Mutating a minibinder against a DUF86 domain-containing protein

The starting design was a 64-residue minibinder with three helices, two of which lay against a largely helical site on a DUF86 domain-containing protein from Anaerolineae. All structures and binding effects described here were computed, and none were measured.

Target sequence: MKSNSDYLRDLAAEVDHLKVFTREGKAAFLKDERTQYAVMMAYMRIGEIAKRLPDEWLNAHPEVEWRAIKGFRDVLIHRYDAILPERVWEAIEKLDILKKAVSALLAVHKDDSHSE

Starting binder: SRSQSPSARAFLKGLLDDIEEFGKNEDPDEVIEIVRSVRDAISDDDPELRARARELLERFRARQ

Backbone model:
């Protein structure tokens, strides 16, 4: 059974994937359909994890637009193929804010000895 | 207790624009669910953008 700390580590891993996938910048991203799919998949996973994490953890970081992240996941699940790549890049512009918040949450919630 | 940033608002408005466009040729039942998800992500302090989402829902419901 996966703990909240396990989900948080999965979230951090997806954020790290996004950093790698987008390191060559916006112009490269807009030209690279394979990377666009990889980024959209990561955001689907991120939004799903955000729906599972305790609200009190998310509310500790109101600088992250958690509602928008969850809503984006719902759109992507249905029609990732119809969303403009420029729209997806708008989410990437907030990635560093998300990464900082997830790192802070990891530091606070390090104890996951309750794994089964 | 917090209104959304201008960039978050622009992002959510852009999603509604994308949905409006691709929804023209889709089953309205599926599009309605997607619009509801975006509406629920919009701040209560943004009545204009929430009204846009409501108008879109009414349009797709009329096509059911």
């Amino acid at each position: 059974m996966k703990s909240n700390s396990d989900y948080l580590r999965d979230l951090a891993a997806e954020v790290d994937h996004l950093k790698v996938f987008t390191r060559e910048g916006k112009a490269a991203f807009l030209k690279d359909e394979r990377t666009q799919y990889a980024v959209m998949m990561a955001y689907m996973r991120i939004g799903e994890i955000a729906k599972r994490l305790p609200d009190e953890w998310l509310n500790a970081h109101p600088e992250v637009e958690w509602r928008a992240i969850k809503g984006f996941r719902d759109v992507l699940i249905h029609r990732y193929d119809a969303i403009l790549p420029e729209r997806v890049w708008e989410a990437i512009e907030k990635l560093d804010i998300l990464k900082k918040a997830v790192s802070a949450l990891l530091a606070v919630h390090k104890d996951d000895s309750h794994s089964e | 207790s917090r209104s959304q940033s201008p960039s978050a608002r622009a992002f959510l408005k852009g999603l509604l624009d994308d949905i409006e466009e691709f929804g023209k040729n889709e089953d309205p039942d599926e599009v309605i669910e997607i619009v509801r998800s975006v509406r629920d992500a919009i701040s209560d302090d943004d009545p204009e953008l929430r009204a846009r989402a409501r108008e879109l829902l009414e349009r797709f419901r009329a096509r059911q």

On the binder's first helix, F11 and L15 packed around target F72 and R87, and D18 formed a salt bridge with R87. On the second, E30, I34 and S37 ran along target H78, V75 and D74, and the end of that helix met target R67. Each mutant was built on the running best and compared with it.

Once L15E was introduced, the predicted interaction weakened sharply. Binder L15 had rested on target F72, V75 and R87, whereas the mutant could not be placed with confidence. Burying a carboxylate against phenylalanine and valine likely cost more than the nearby arginine could repay.

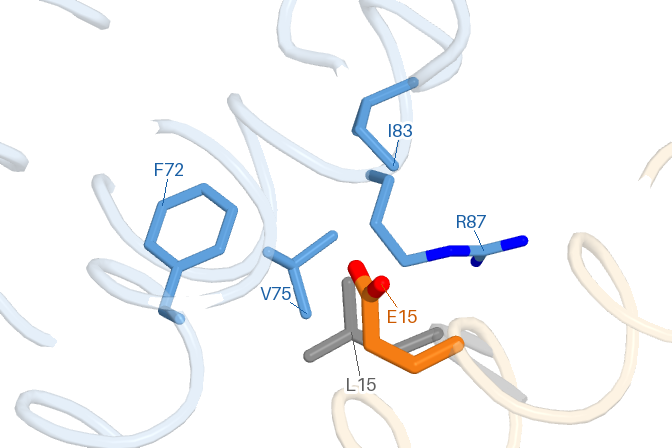
L15E laid onto the earlier pose near target F72, V75, I83 and R87, with the old side chain gray, the new one orange and target residues blue. Dashes in these pictures mark polar contacts in a single prediction; the text counts only contacts that most of the models share.

Introducing E30L was predicted to leave binding intact. Glutamate and leucine both packed against target H78, suggesting that this second-helix position did not need its charge. The starting design remained the running best.

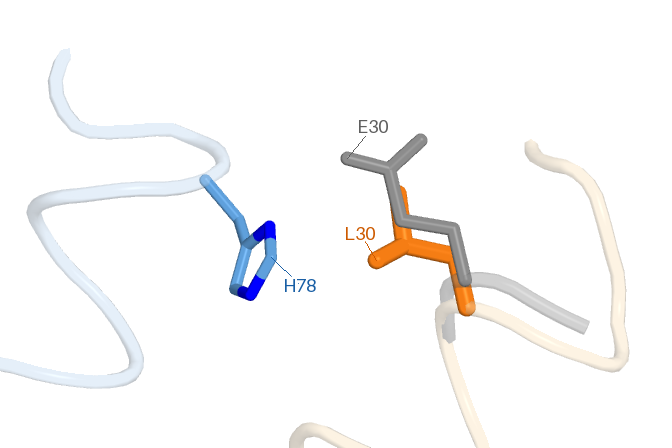
E30L beside target H78.

F11Y was predicted to impair binding severely. Binder F11 had nestled among target F72, R87, E90 and A91, and tyrosine gave no reliable pose. The only addition was a hydroxyl, so the pocket may have lacked room or a hydrogen-bond partner for it.

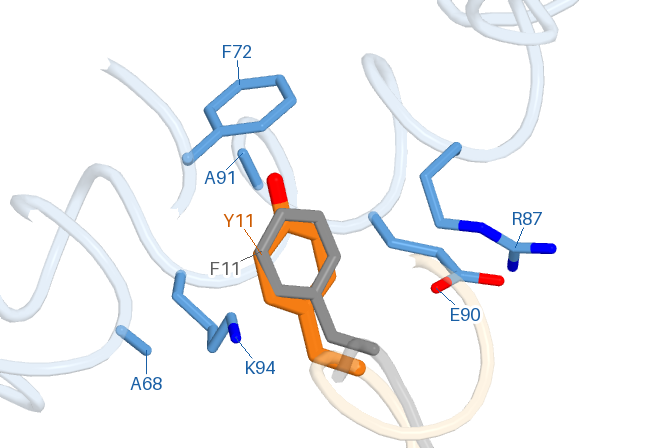
F11Y with target A68, F72, R87, E90, A91 and K94.

With I34Y in place, the modelled interaction weakened. Isoleucine had touched target V75 and H78; tyrosine kept H78 but traded V75 for R79, while binder I19 picked up V75. The ring seemed a poorer fit here than a compact aliphatic side chain.

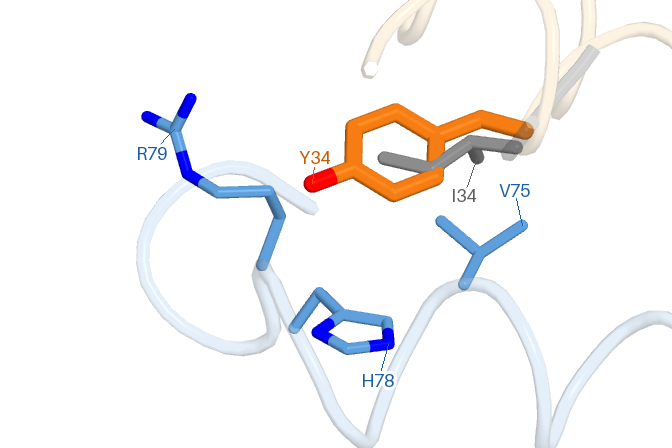
I34Y with target V75, H78 and R79.

Introducing I19Y was expected to lower binding greatly. Binder I19, on the first helix, had only grazed target V75, and the mutant's placement was uncertain. That slight contact explained little, though a bulky ring could have crowded the interface or the binder's own helices.

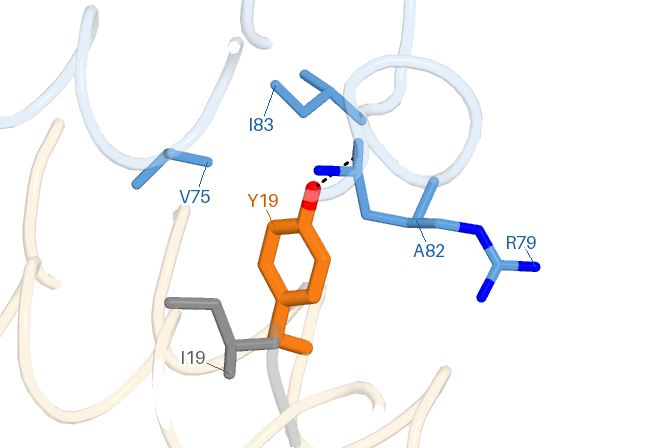
I19Y with target V75, R79, A82 and I83.

R50H was predicted to improve binding. Binder R50, on the third helix, had held a positive charge close to target R67. Histidine, mostly neutral, made no lasting target contact, so relief of repulsion was the likely benefit. Binder Q4 gained a hydrogen bond to target E65, and F22 and E26 gained packing on V75 and R79, respectively, although the backbones of D40 and I42 lost their bonds to R67. This mutant became the running best.

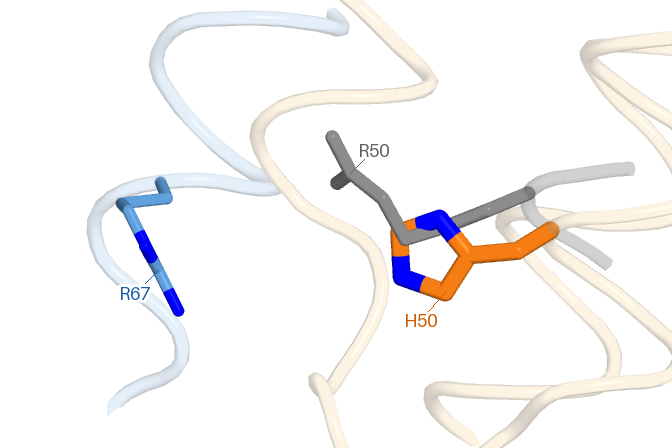
R50H near target R67.

Once G14N was added, the computed interaction became much weaker. The backbone of binder G14 had hydrogen-bonded to target R87, whereas asparagine merely packed against it. Binder D40 regained its backbone bond to R67, and E26 lost its packing on R79. Having no side chain may have been what let R87 reach the first helix.

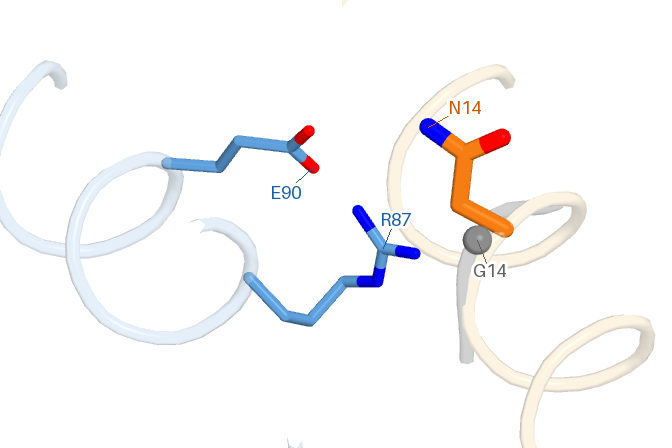
G14N with target R87 and E90.

Introducing D18Y lowered predicted binding steeply. Binder D18 had packed on target I83 and paired with the positive charge of R87. Tyrosine could not form that salt bridge, a plausible reason why no dependable pose emerged.

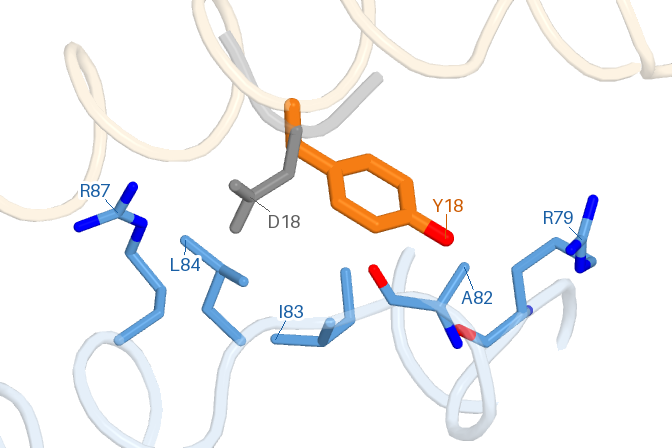
D18Y laid onto the earlier pose near target R79, A82, I83, L84 and R87.

D40L was expected to do major harm to binding. At the end of the binder's second helix, aspartate and leucine alike only brushed target R67, so local contacts did not explain the result. Farther away, binder Q4 lost its bond to E65, D18 its packing on I83, and F22 its packing on V75.

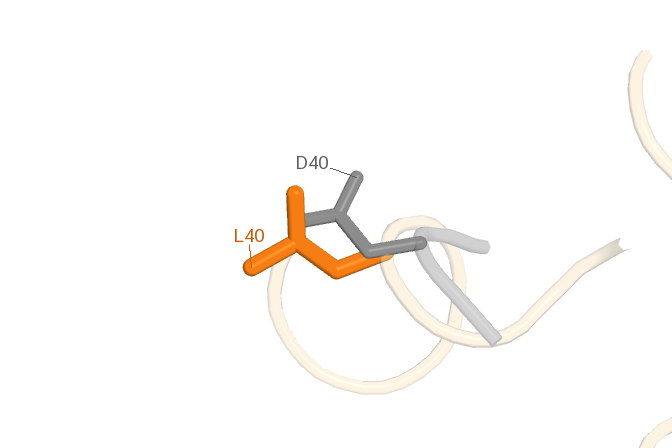
D40L, with no target residue close enough to be drawn.

Once I34L was introduced, the predicted interaction strengthened. Leucine kept target H78 and touched D74 in place of V75, while binder E26 lost its packing on R79. The two side chains are equally large and similarly hydrophobic, so the gain may have come from leucine's different branching or its greater preference for helices. The running best now carried R50H+I34L.

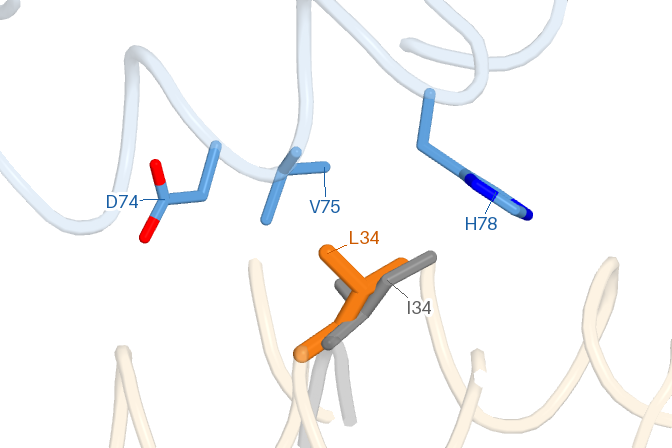
I34L with target D74, V75 and H78.

Introducing I19A was expected to leave binding about the same. Binder I19 by now packed on target V75, and alanine gave that up. Binder F22 also left V75 and H78, but L15 reached I83, and S5 replaced Q4 in bonding to E65. Position 19 apparently tolerated shrinking far better than enlargement. The mutation was not kept.

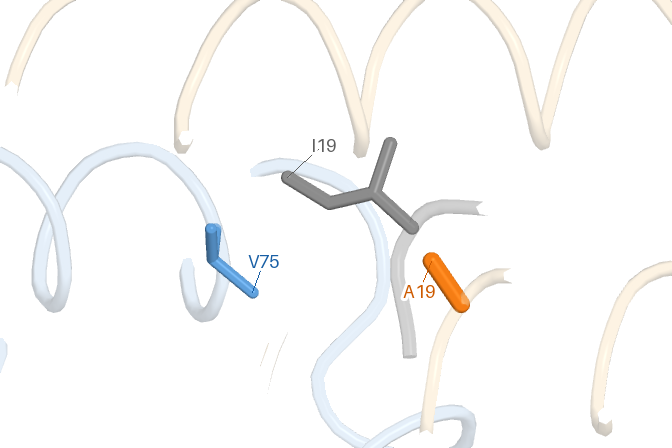
I19A near target V75.

L34Y heavily impaired predicted binding. Leucine had lain against target D74 and H78, and tyrosine again settled on H78 and R79. Binder F22 and E26 both lost contact with H78, and D18 shifted from I83 to L84. As with I34Y, the ring appeared to fit poorly, here perhaps displacing its neighbours.

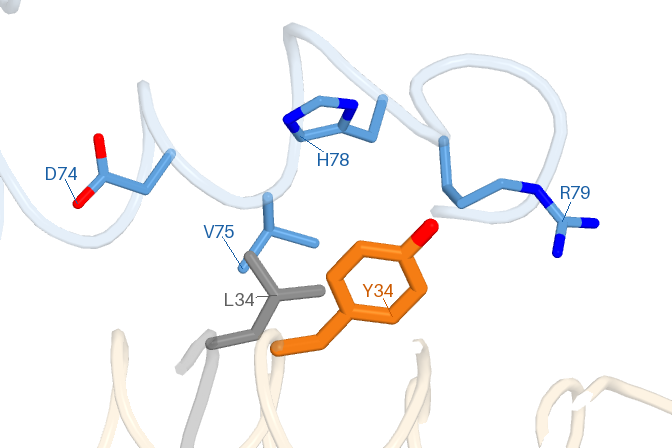
L34Y with target D74, V75, H78 and R79.

With D40Q in place, the modelled interaction weakened drastically. Binder D40 had scarcely touched target R67, yet glutamine left no trustworthy pose. Since leucine and glutamine both removed a negative charge, longer-range attraction to R67 may have mattered, but the contacts could not establish this.

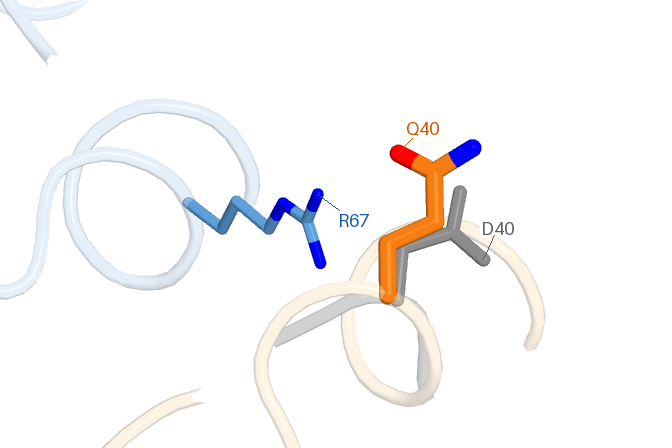
D40Q laid onto the earlier pose near target R67.

Introducing L34K was predicted to lower binding substantially. Lysine packed on target V75 and H78 instead of D74 and H78, and formed no salt bridge. Binder L15 and D18 gained contacts with I83 and L84, respectively, but F22 lost V75 and H78, and Q4 lost its bond to E65. A charged tip probably suited this packing position poorly, especially with target R79 nearby.

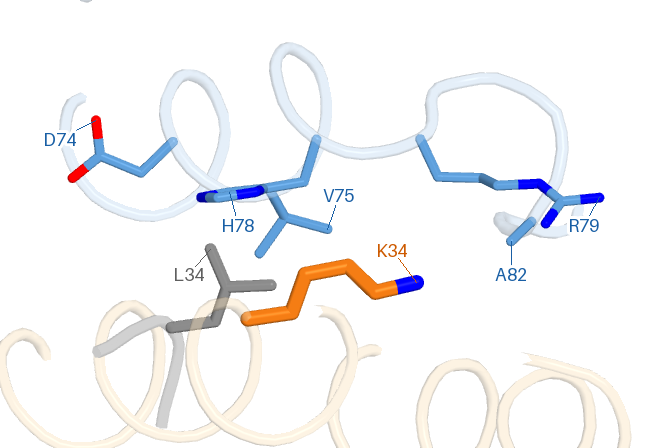
L34K with target D74, V75, H78, R79 and A82.

D18G was expected to impair binding profoundly. Glycine removed the side chain that had met target I83 and R87, and no convincing pose was found. It may also have loosened the first helix. With both a larger and a smaller residue faring badly, the lost salt bridge was the simplest shared explanation.

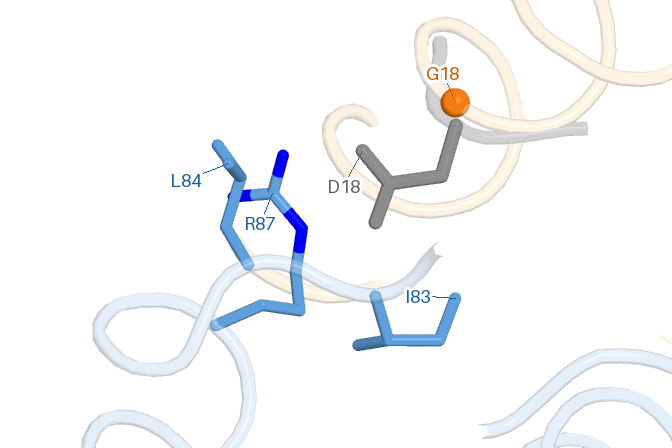
D18G laid onto the earlier pose near target I83, L84 and R87.

Once S7H was introduced, the computed interaction strengthened. Binder S7, early in the first helix, had by then kept only a faint contact with target K94. Histidine packed on K94 and hydrogen-bonded to E93 and the backbone of E90, so its longer, polar side chain seemed to reach partners that serine could not. Binder S5 took over the E65 bond from Q4, L15 gained I83, and F22 lost V75 and H78. The running best became R50H+I34L+S7H.

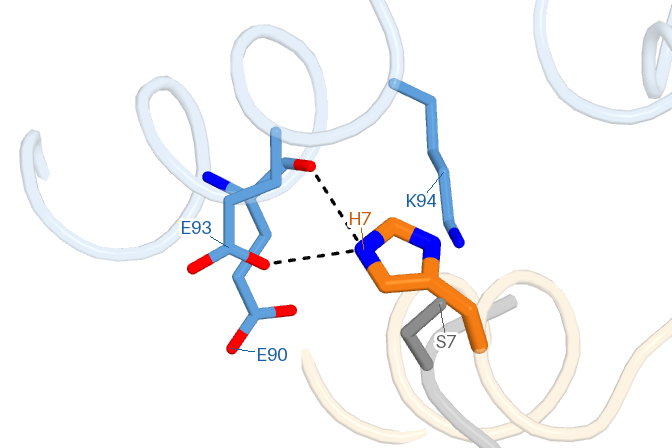
S7H with target E90, E93 and K94.

Introducing S37D left predicted binding essentially unchanged. On the second helix, aspartate packed on target D74 as serine had, but brought like charges together. Binder H7 and A8 gained contacts with E65, while Q4 and the S5 backbone lost theirs. Any repulsion was apparently mild or offset, and the mutation was not carried forward.

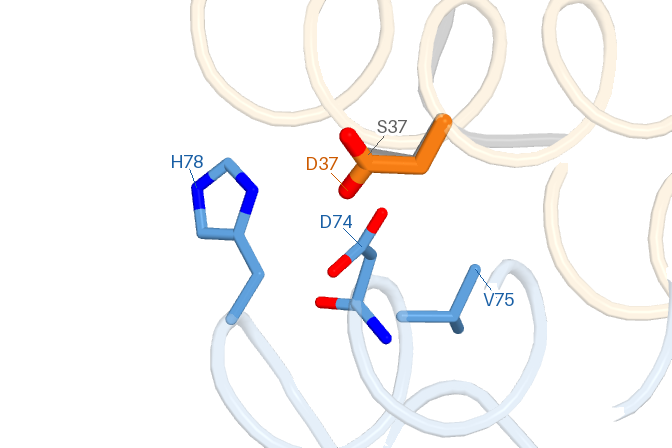
S37D with target D74, V75 and H78.

F11L was predicted to impair binding. Leucine retained target R87, E90 and A91 but no longer reached F72. Binder H7 gained packing on E90, whereas L15 and D18 lost I83, and D18 lost a bond to the L84 backbone. Taken with F11Y, this suggested a pocket closely matched to an unsubstituted phenyl ring.

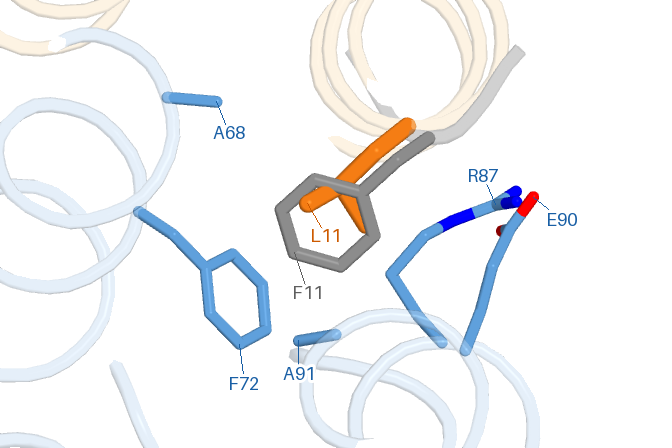
F11L with target A68, F72, R87, E90 and A91.

The best design overall was S7H+I34L+R50H. It was predicted to bind far better than the starting design, and its interface was modelled with confidence.

Final binder: SRSQSPHARAFLKGLLDDIEEFGKNEDPDEVIELVRSVRDAISDDDPELHARARELLERFRARQ

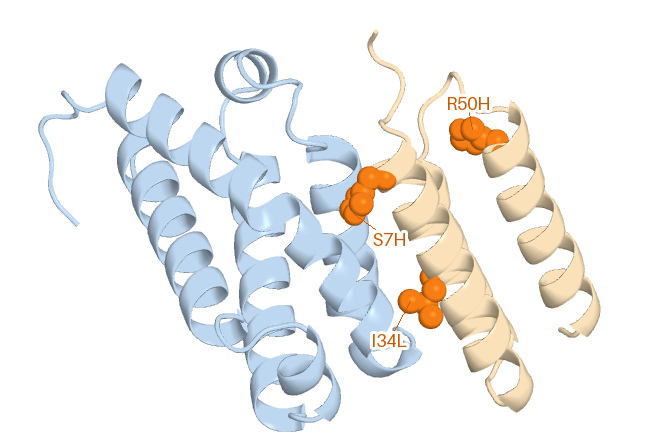
The final complex, with the target pale blue, the binder pale orange and the side chains that differ from the start shown as orange spheres.

The predictions favored an interface anchored by the binder's first helix around target F72 and R87. That meant phenylalanine at binder position 11, hydrophobic leucine at 15, glycine at 14 to admit R87, and aspartate at 18 to pair with it. Histidine at 7 extended the interface to target E90, E93 and K94. On the second helix, leucine was preferred at 34, where it lay against target V75, H78 and R79 in the final model. Near target R67, the predictions favored avoiding positive charge at 50 and keeping aspartate at 40, although the reason for the latter remained unclear.

The changes to avoid, by the same predictions, were charged side chains at binder positions 15 and 34, tyrosine at 11, 19 or 34, a smaller side chain at 11, added bulk at 14, and loss of the acid at 18 or 40. Alanine at 19, leucine at 30 and aspartate at 37 were tolerated but offered no predicted gain.